# Shaping a nanobody against a bacterial N-acetyltransferase domain

The target is a bacterial protein containing an N-acetyltransferase domain, and the binder is a 126-residue nanobody.

Target sequence: MALTIRAADAADLPGLRALFLATRRETYPWLAPDSLREADLDAQTEGERLWVALGAGDELAGFVSLWQPDGFIHHLYVGRDWRRQGVARALLRALPGWPATRYRLKCLRRNAAALAFYQACGFVEMGAGTGEDGDYLLLESRGDLPLGAEA

Starting nanobody: QVQLQESGGGLVMTGGSLRLSCAVSGRNFKFYTIAWFRQAPGKEREFVSGMVLFFGETYSADSVKDRFTISRDKTKNTVYLQMNSLKPEDTAVYYCAASRSRLLEDRRAPEDYDYWGQGTQVTVSS

Predicted starting complex, target first:
């Protein structure tokens, strides 16, 4: 599988909005579909740095968004047809200074699939808490792990 | 640029309640920690309560944790301080302050905060 990983540019925005919307509708099926909008990407990533993963024919396979002042990964989304092909790991490896630079993210405790994925990528629990959206774990990257057939 | 505007102060009897509001103007509201501080006459500015907006996690000074609750309205970029069971020693100018969040840090010192409102007076009478 040949992936191209690069910083996002303005030409990527239409595809990113579509991927973001599709993935959130899949992830949050209890929300009304019309409560989620393509423009939500713009608000959700304002001030963040984005990288895209492109597959064959420059098809958008996924993206990662980073709030750089805190080293905080906000979104890591992989398109349904691109899952379990190493896209998410490739995106993580594109982050500045990976794996020596440490990155953090929040994962809701109830999201077992995402938690298992982050642990397989070398993230470890740094803290836990309860916020407005429920119980969460704060995870931190602790090194690079071998690629696998994962999202 | 982040700007903060407090409102809701006033005169209240001992045992009463007030709700302070802090309207936040600025982009990327979700990445800020918003905190309330207070300063009584002749005293130093002291921490009251704060919220890490990204997580919705809150923390409060021990002296107020059972009486004051910090909350927010995500749709209005507004943070609230609900103050119940007020005492004369709660009399102070209350300030809203903001800083970009540092995850896993309870920022309680005034020096940790970059943006400040002008303050709103709360007076609790006997």
């Amino acid at each position: 599988m040949a992936l191209t990983i690069r910083a996002a540019d303005a030409a990527d925005l239409p595809g990113l909005r579509a991927l973001f919307l599709a993935t959130r509708r899949e992830t949050y099926p209890w929300l009304a579909p019309d409560s989620l909008r393509e423009a939500d990407l713009d608000a959700q990533t304002e001030g963040e740095r984005l990288w895209v993963a492109l597959g064959a024919g420059d098809e958008l396979a996924g993206f990662v968004s980073l709030w750089q002042p805190d080293g905080f990964i906000h979104h890591l989304y992989v398109g349904r047809d691109w899952r379990r092909q190493g896209v998410a790991r490739a995106l993580l490896r594109a982050l500045p200074g990976w794996p020596a630079t440490r990155y953090r993210l929040k994962c809701l405790r109830r999201n077992a699939a995402a938690l298992a994925f982050y642990q397989a990528c070398g993230f470890v629990e740094m803290g836990a808490g309860t916020g407005e959206d429920g119980d969460y774990l704060l995870l931190e990257s602790r090194g690079d792990l071998p690629l696998g057939a994962e999202a | 640029q982040v700007q903060l505007q407090e409102s809701g102060g006033g005169l209240v009897m001992t045992g009463g309640s007030l709700r302070l509001s802090c309207a936040v103007s600025g982009r990327n509201f979700k990445f800020y920690t918003i905190a309330w501080f207070r300063q009584a006459p002749g005293k130093e500015r002291e921490f009251v309560s704060g919220m890490v907006l990204f997580f919705g996690e809150t923390y409060s000074a021990d002296s107020v944790k059972d009486r004051f609750t910090i909350s927010r309205d995500k749709t209005k970029n507004t943070v609230y301080l609900q103050m119940n069971s007020l005492k004369p020693e709660d009399t102070a100018v209350y300030y809203c302050a903001a800083s970009r969040s540092r995850l896993l840090e309870d920022r309680r010192a005034p020096e940790d905060y970059d943006y400040w409102g002008q303050g709103t007076q709360v007076t609790v009478s006997s």

Numbering runs sequentially along each chain, without an antibody scheme. The site spans target strands bearing W67, F72, H74, R104, K106, Y136 and L138, a helical stretch with A43 and Q44, and loops carrying the acidic E46, E48, D70 and E132. All structures and outcomes here come from computational modelling and, however plausible, have not been checked by experiment.

Each variant is built on the best design so far and compared with it. Substitutions are always in the binder.

## 1. Position 101

What does S to D at position 101 do? This CDR3 serine only grazes target D70.

Prediction: The variant is predicted to bind worse and is dropped. The model cannot place it reliably, but repulsion between the new aspartate and D70 is a plausible cause.

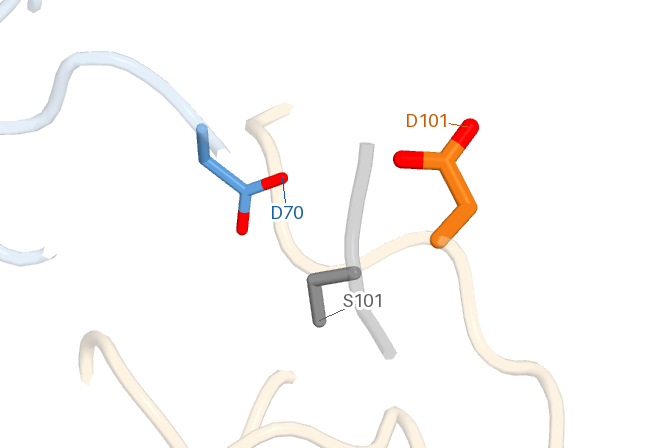
S to D at position 101 beside target D70, with the old side chain gray, the new one orange and target residues blue. These views use one predicted model apiece and draw its polar contacts as dashes; the text counts only contacts that most of the models share.

## 2. Positions 54 and 55

What follows from F to Y at position 54 with F to L at position 55? Both CDR2 residues lie against target F72, with F54 also touching H74 and F55 touching K106.

Prediction: Modelled binding is better, and both substitutions are kept. The pose shifts: Y54 spans target F72, H74 and K106, while L55 moves onto Y136. Binder F31 gains target H74, though binder K30 loses its hydrogen bond to the Q44 backbone. The pair may spread more comfortably across the strands, but neither can be credited alone.

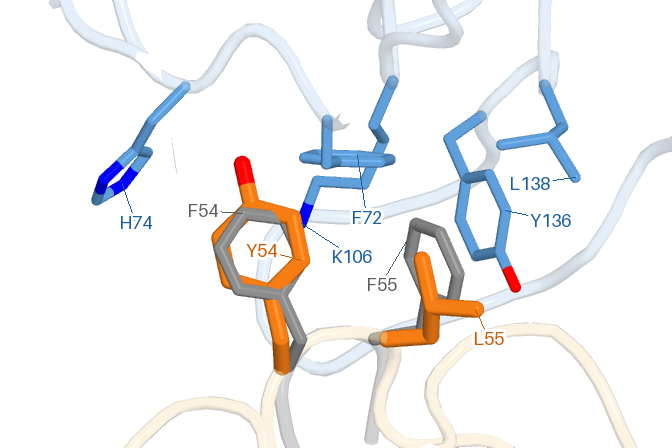
F to Y at position 54 and F to L at position 55, with target F72, H74, K106, Y136 and L138.

## 3. Positions 28 and 104

How does the design take N to L at position 28 and L to M at position 104? N28 in CDR1 rests on target E46, and L104 in CDR3 on target R104.

Prediction: It is expected to bind worse, so neither is retained. No dependable pose emerges. Leucine may suit the acidic loop poorly because its side chain cannot hydrogen-bond, but the methionine could also be responsible.

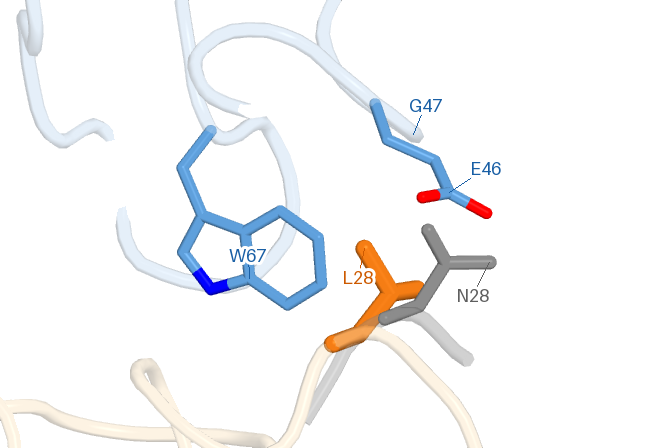
N to L at position 28, with target E46, G47 and W67.

## 4. Positions 30 and 102

What about K to R at position 30 and R to I at position 102? K30 brushes target Q44 and H74, and R102 hardly reaches D70.

Prediction: This pair is predicted to bind better and carries forward. R30 hydrogen-bonds to the target's A43 backbone and lies against Q44 and H74. I102 meets F72 and hydrogen-bonds to D70 through its backbone. Binder R100 also gains a backbone hydrogen bond to target W67. Arginine's reach and isoleucine's hydrophobic surface may both help.

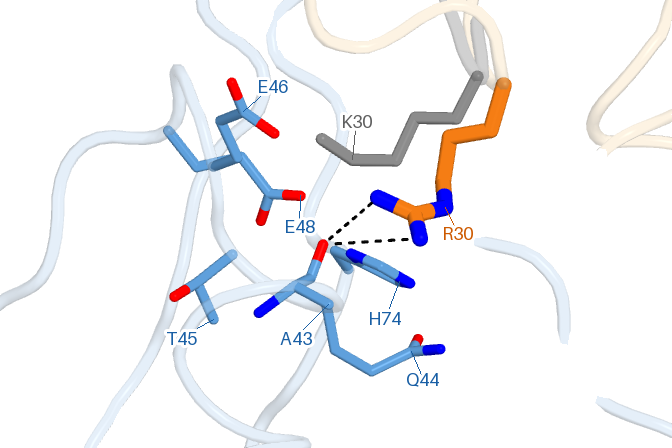
K to R at position 30, with target A43, Q44, E46, E48 and H74.

## 5. Positions 100 and 102

What happens with R to N at position 100 and I to Y at position 102? R100 leans on target W67 and I102 on F72, and their backbones hydrogen-bond to W67 and D70 respectively.

Prediction: Computed binding is far worse, and the variant is discarded. The backbone bonds survive and Y102 touches D70 and F72, but N100 no longer packs against W67. CDR1 also loses contacts with target E46 and E48. The shorter residue at 100, the bulkier one at 102, or both may unsettle the fit.

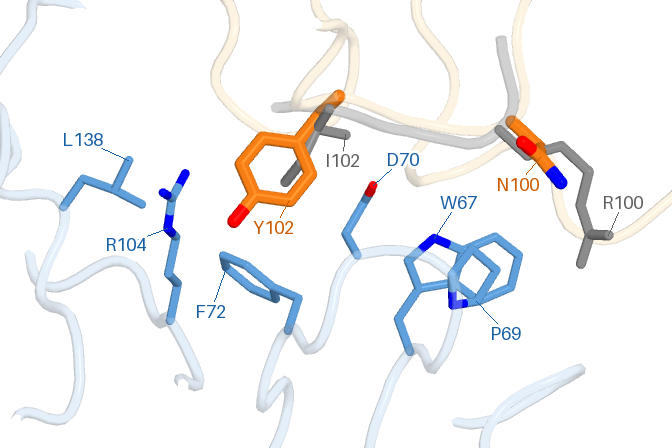
R to N at position 100 and I to Y at position 102, with target W67, P69, D70 and F72.

## 6. Position 54

What is the effect of Y to I at position 54? The tyrosine covers target F72, H74 and K106, with a backbone hydrogen bond to K106.

Prediction: Expected binding is about the same, and Y54 stays. Isoleucine keeps F72 and H74 but lets go of K106. Binder R30 trades its bond to the target's A43 backbone for one to the E46 backbone and a salt bridge with E48. A ring seems dispensable here if F72 and H74 remain covered.

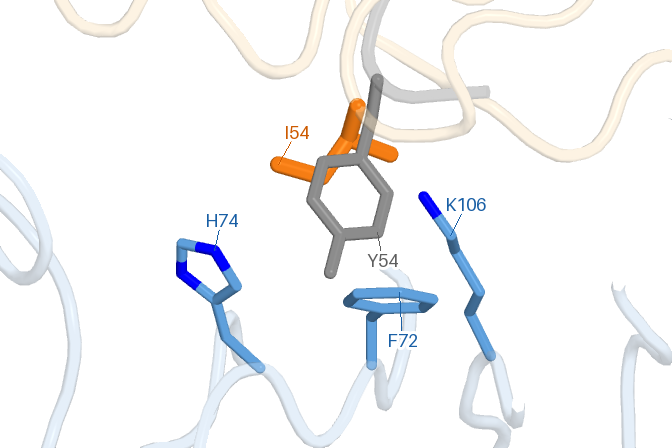
Y to I at position 54, with target F72, H74 and K106.

## 7. Position 54

And Y to W at position 54, replacing the same tyrosine on target F72, H74 and K106?

Prediction: The model has this variant binding far worse, so it is set aside. Tryptophan keeps the tyrosine's contacts, but binder L55 loses target L138 and binder R100 loses its backbone bond to W67. The larger ring may displace other parts of the binder, though the contacts hardly explain so large a drop.

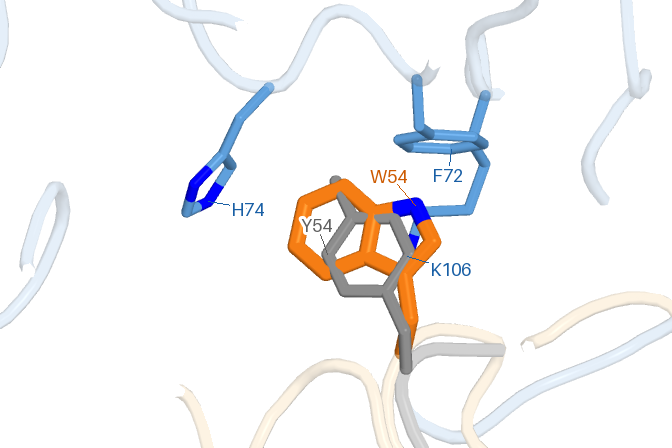
Y to W at position 54, with target F72, H74 and K106.

## 8. Position 101

How does S to L at position 101 fare? The serine now hydrogen-bonds to target D70.

Prediction: Leucine is predicted to bind better and is adopted. It sits against target P69 and D70. Nearby, binder R100 reaches P69, and binder L103 gains F72 and a backbone bond to D70. Covering the proline and settling CDR3 along this loop probably outweigh the serine's lost hydrogen bond.

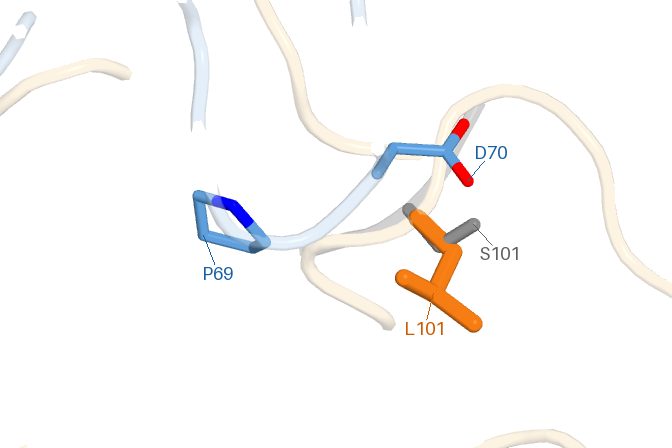
S to L at position 101, with target P69 and D70.

## 9. Positions 102 and 103

What comes of I to K at position 102 with L to Y at position 103? I102 contacts target W67 and F72, L103 contacts target F72 and R104, and both backbones bond to D70.

Prediction: Far worse binding is predicted, and neither substitution stays. The model finds no convincing pose. Placing a charge against the aromatic W67 and F72 could be costly, as could burying the tyrosine hydroxyl, and the two effects cannot be separated.

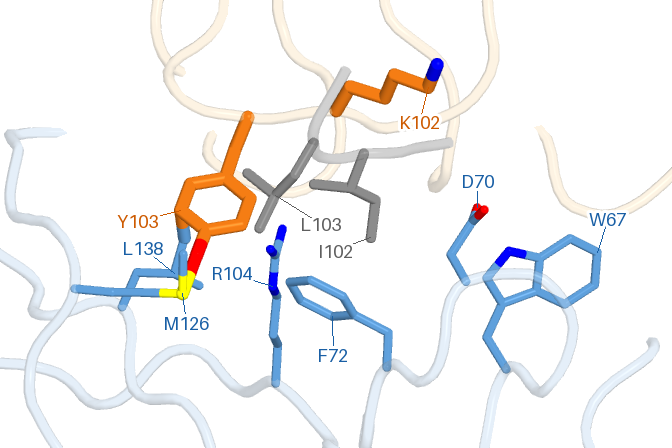
I to K at position 102 and L to Y at position 103, with target W67, D70, F72, R104 and L138.

## 10. Positions 54 and 102

What do Y to A at position 54 and I to L at position 102 bring? Y54 lies across target F72, H74 and K106, and I102 against W67 and F72.

Prediction: The pair is expected to bind far worse and is rejected. A54 only skims K106. L102 holds F72 and D70 but not W67, and binder R100 stops packing against target W67 and P69. Alanine probably leaves a gap, although leucine's different branching may contribute.

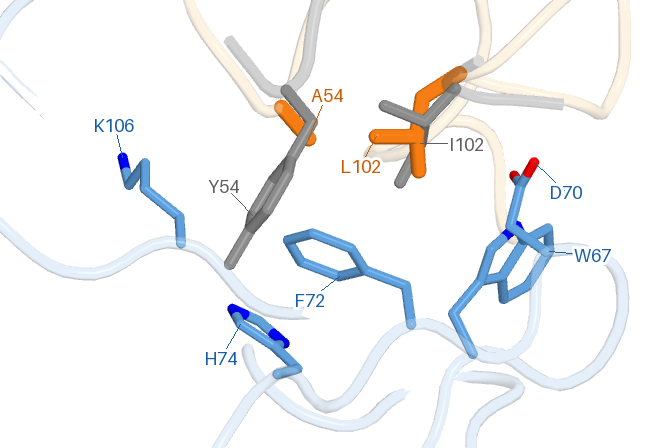
Y to A at position 54 and I to L at position 102, with target W67, D70, F72, H74 and K106.

## 11. Position 103

What does L to F at position 103 change? The leucine touches target F72 and R104, and its backbone bonds to D70.

Prediction: The variant binds better in the model and becomes the best design so far. F103 keeps those contacts and adds packing against target D70 and L138. The broad nonpolar ring probably fills this surface more fully, despite the loss of binder Y54's backbone bond to target K106 and binder R72's salt bridge with target E132.

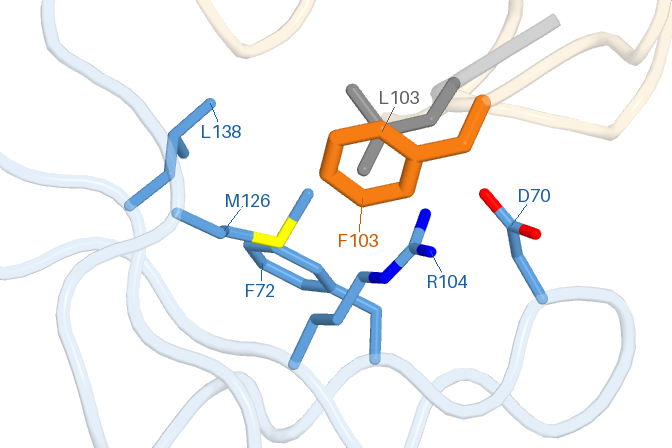
L to F at position 103, with target D70, F72, R104, M126 and L138.

## 12. Position 101

What happens with L to S at position 101, restoring the starting residue? The leucine rests on target P69 and D70.

Prediction: Modelled binding is worse, so L101 remains. Serine regains its hydrogen bond to D70, but both it and binder R100 are now off P69. This supports the inference that nonpolar cover matters more here than the polar bond.

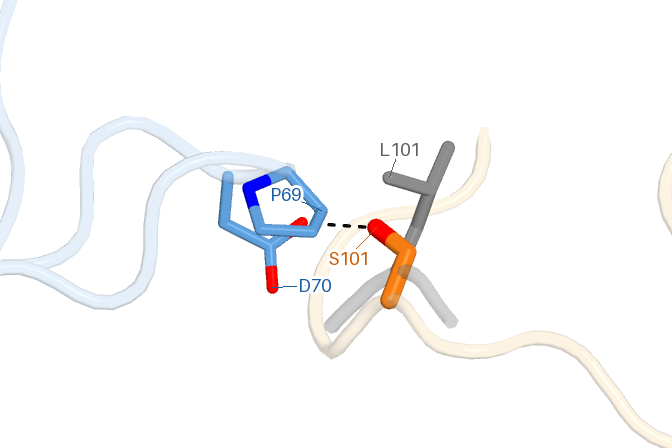
L to S at position 101, with target P69 and D70.

## 13. Positions 29 and 111

What about F to L at position 29 and E to S at position 111? Neither residue, in CDR1 and CDR3 respectively, touches the target consistently.

Prediction: Predicted binding is essentially unchanged, and the pair is not kept. The new side chains also make no lasting contact, which probably explains the small effect. Binder N28 loses target G47 and W67 at no evident cost.

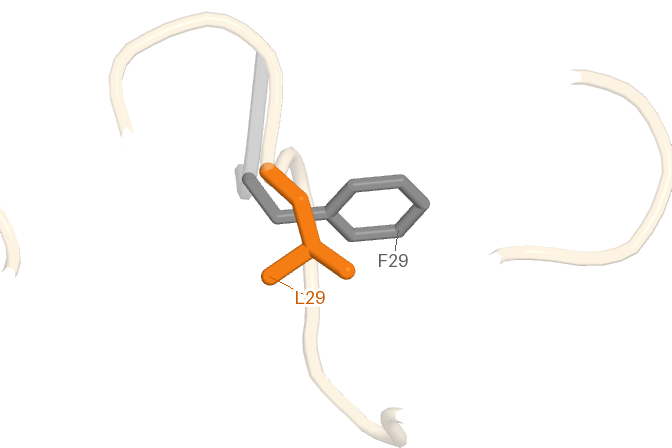
F to L at position 29, with no target residue near enough to draw.

## 14. Positions 57 and 105

How do E to K at position 57 and E to S at position 105 fare together? E57 in CDR2 grazes target Y136, while E105 in CDR3 has no regular target partner.

Prediction: They are computed to bind far worse and are left behind. K57 only brushes target A128 and Y136, and binder F103 loses its packing against D70. The contacts say little about why. Removing these negative charges might alter the loops or the binder's electrostatics.

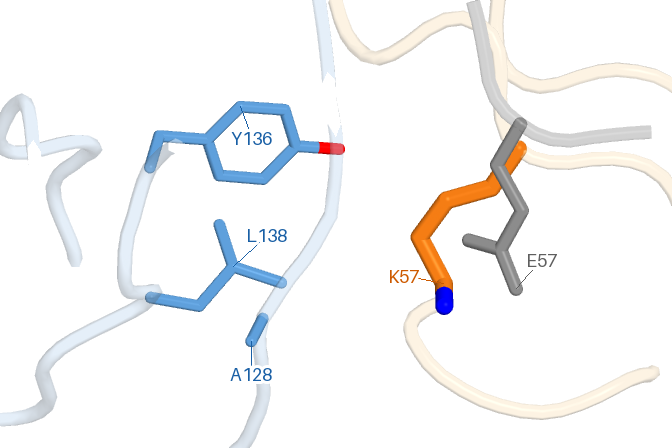
E to K at position 57, with target A128, Y136 and L138.

## 15. Position 30

What follows from R to Y at position 30? The arginine bonds to the target's A43 backbone and lies along Q44 and H74.

Prediction: Tyrosine is expected to bind worse, and R30 stays. Y30 retains only Q44, while binder N28 loses target G47 and W67 and bonds to the E46 backbone instead. A rigid ring probably cannot match arginine's flexible reach and hydrogen-bonding tip.

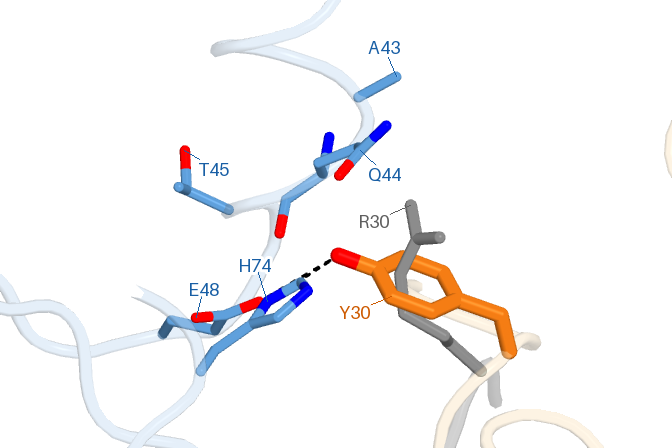
R to Y at position 30, with target A43, Q44, E48 and H74.

## 16. Position 57

What does E to K at position 57 do alone? The glutamate makes only glancing contact with target Y136.

Prediction: It is predicted to bind worse and is not adopted. K57 hydrogen-bonds to the target's A128 backbone, but binder N28 loses target W67 and its bond to G47, and binder R100 loses P69. The local gain may come at the expense of the wider fit. The drop is smaller than in variant 14, suggesting that E to S at position 105 adds to the loss there.

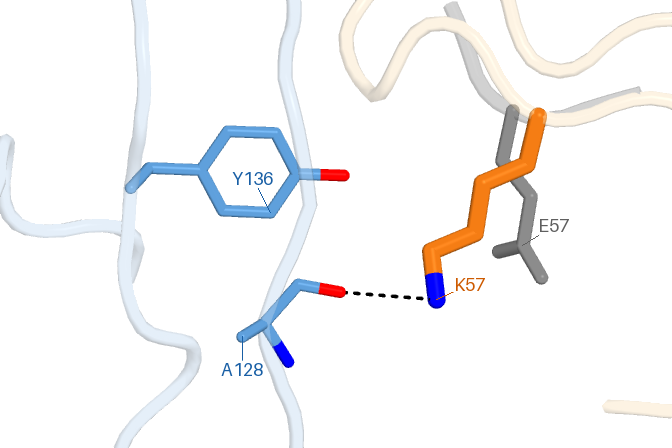
E to K at position 57, with target A128 and Y136.

## The final design

The overall best is variant 11, which carries R30, Y54, L55, L101, I102 and F103. It is predicted to bind far better than the starting nanobody, with a confidently modelled interface.

Final sequence: QVQLQESGGGLVMTGGSLRLSCAVSGRNFRFYTIAWFRQAPGKEREFVSGMVLYLGETYSADSVKDRFTISRDKTKNTVYLQMNSLKPEDTAVYYCAASRLIFLEDRRAPEDYDYWGQGTQVTVSS

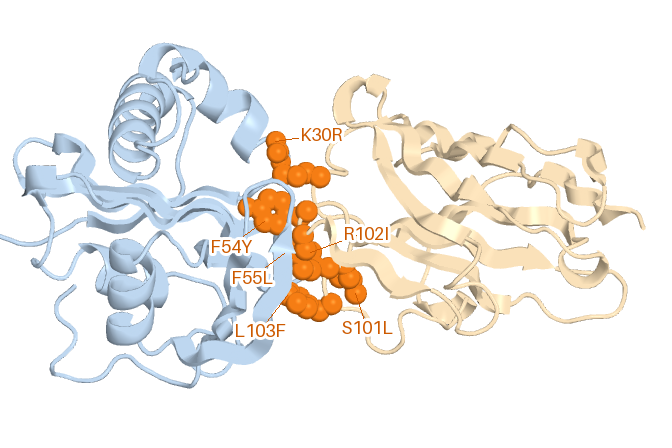
The whole final complex, with the target pale blue, the binder pale orange and side chains that differ from the start as orange spheres.

## What does this target want from a binder?

The predictions favor hydrophobic cover around target F72, shared by binder F31, Y54, I102 and F103. In CDR3, they favor leucine at 101 against target P69, isoleucine at 102, and phenylalanine at 103 reaching target L138. The backbones of binder residues 100, 102 and 103 hydrogen-bond to target W67 or D70.

In CDR2, position 54 does about equally well with tyrosine or isoleucine, and L55 lies over target K106, Y136 and L138. At the polar rim, the predictions favor arginine at 30 for the target's A43 backbone. Binder N28 meets the E46–G47 loop, and framework K74 pairs with target E132.

Taken singly, the substitutions predicted to weaken binding are aspartate or serine at 101, tryptophan at 54, tyrosine at 30 and lysine at 57. Alanine at 54, the replacements tried for N28, R100, I102, L104 and E105, and tyrosine at 103 also warrant caution, though each is seen only in a losing pair.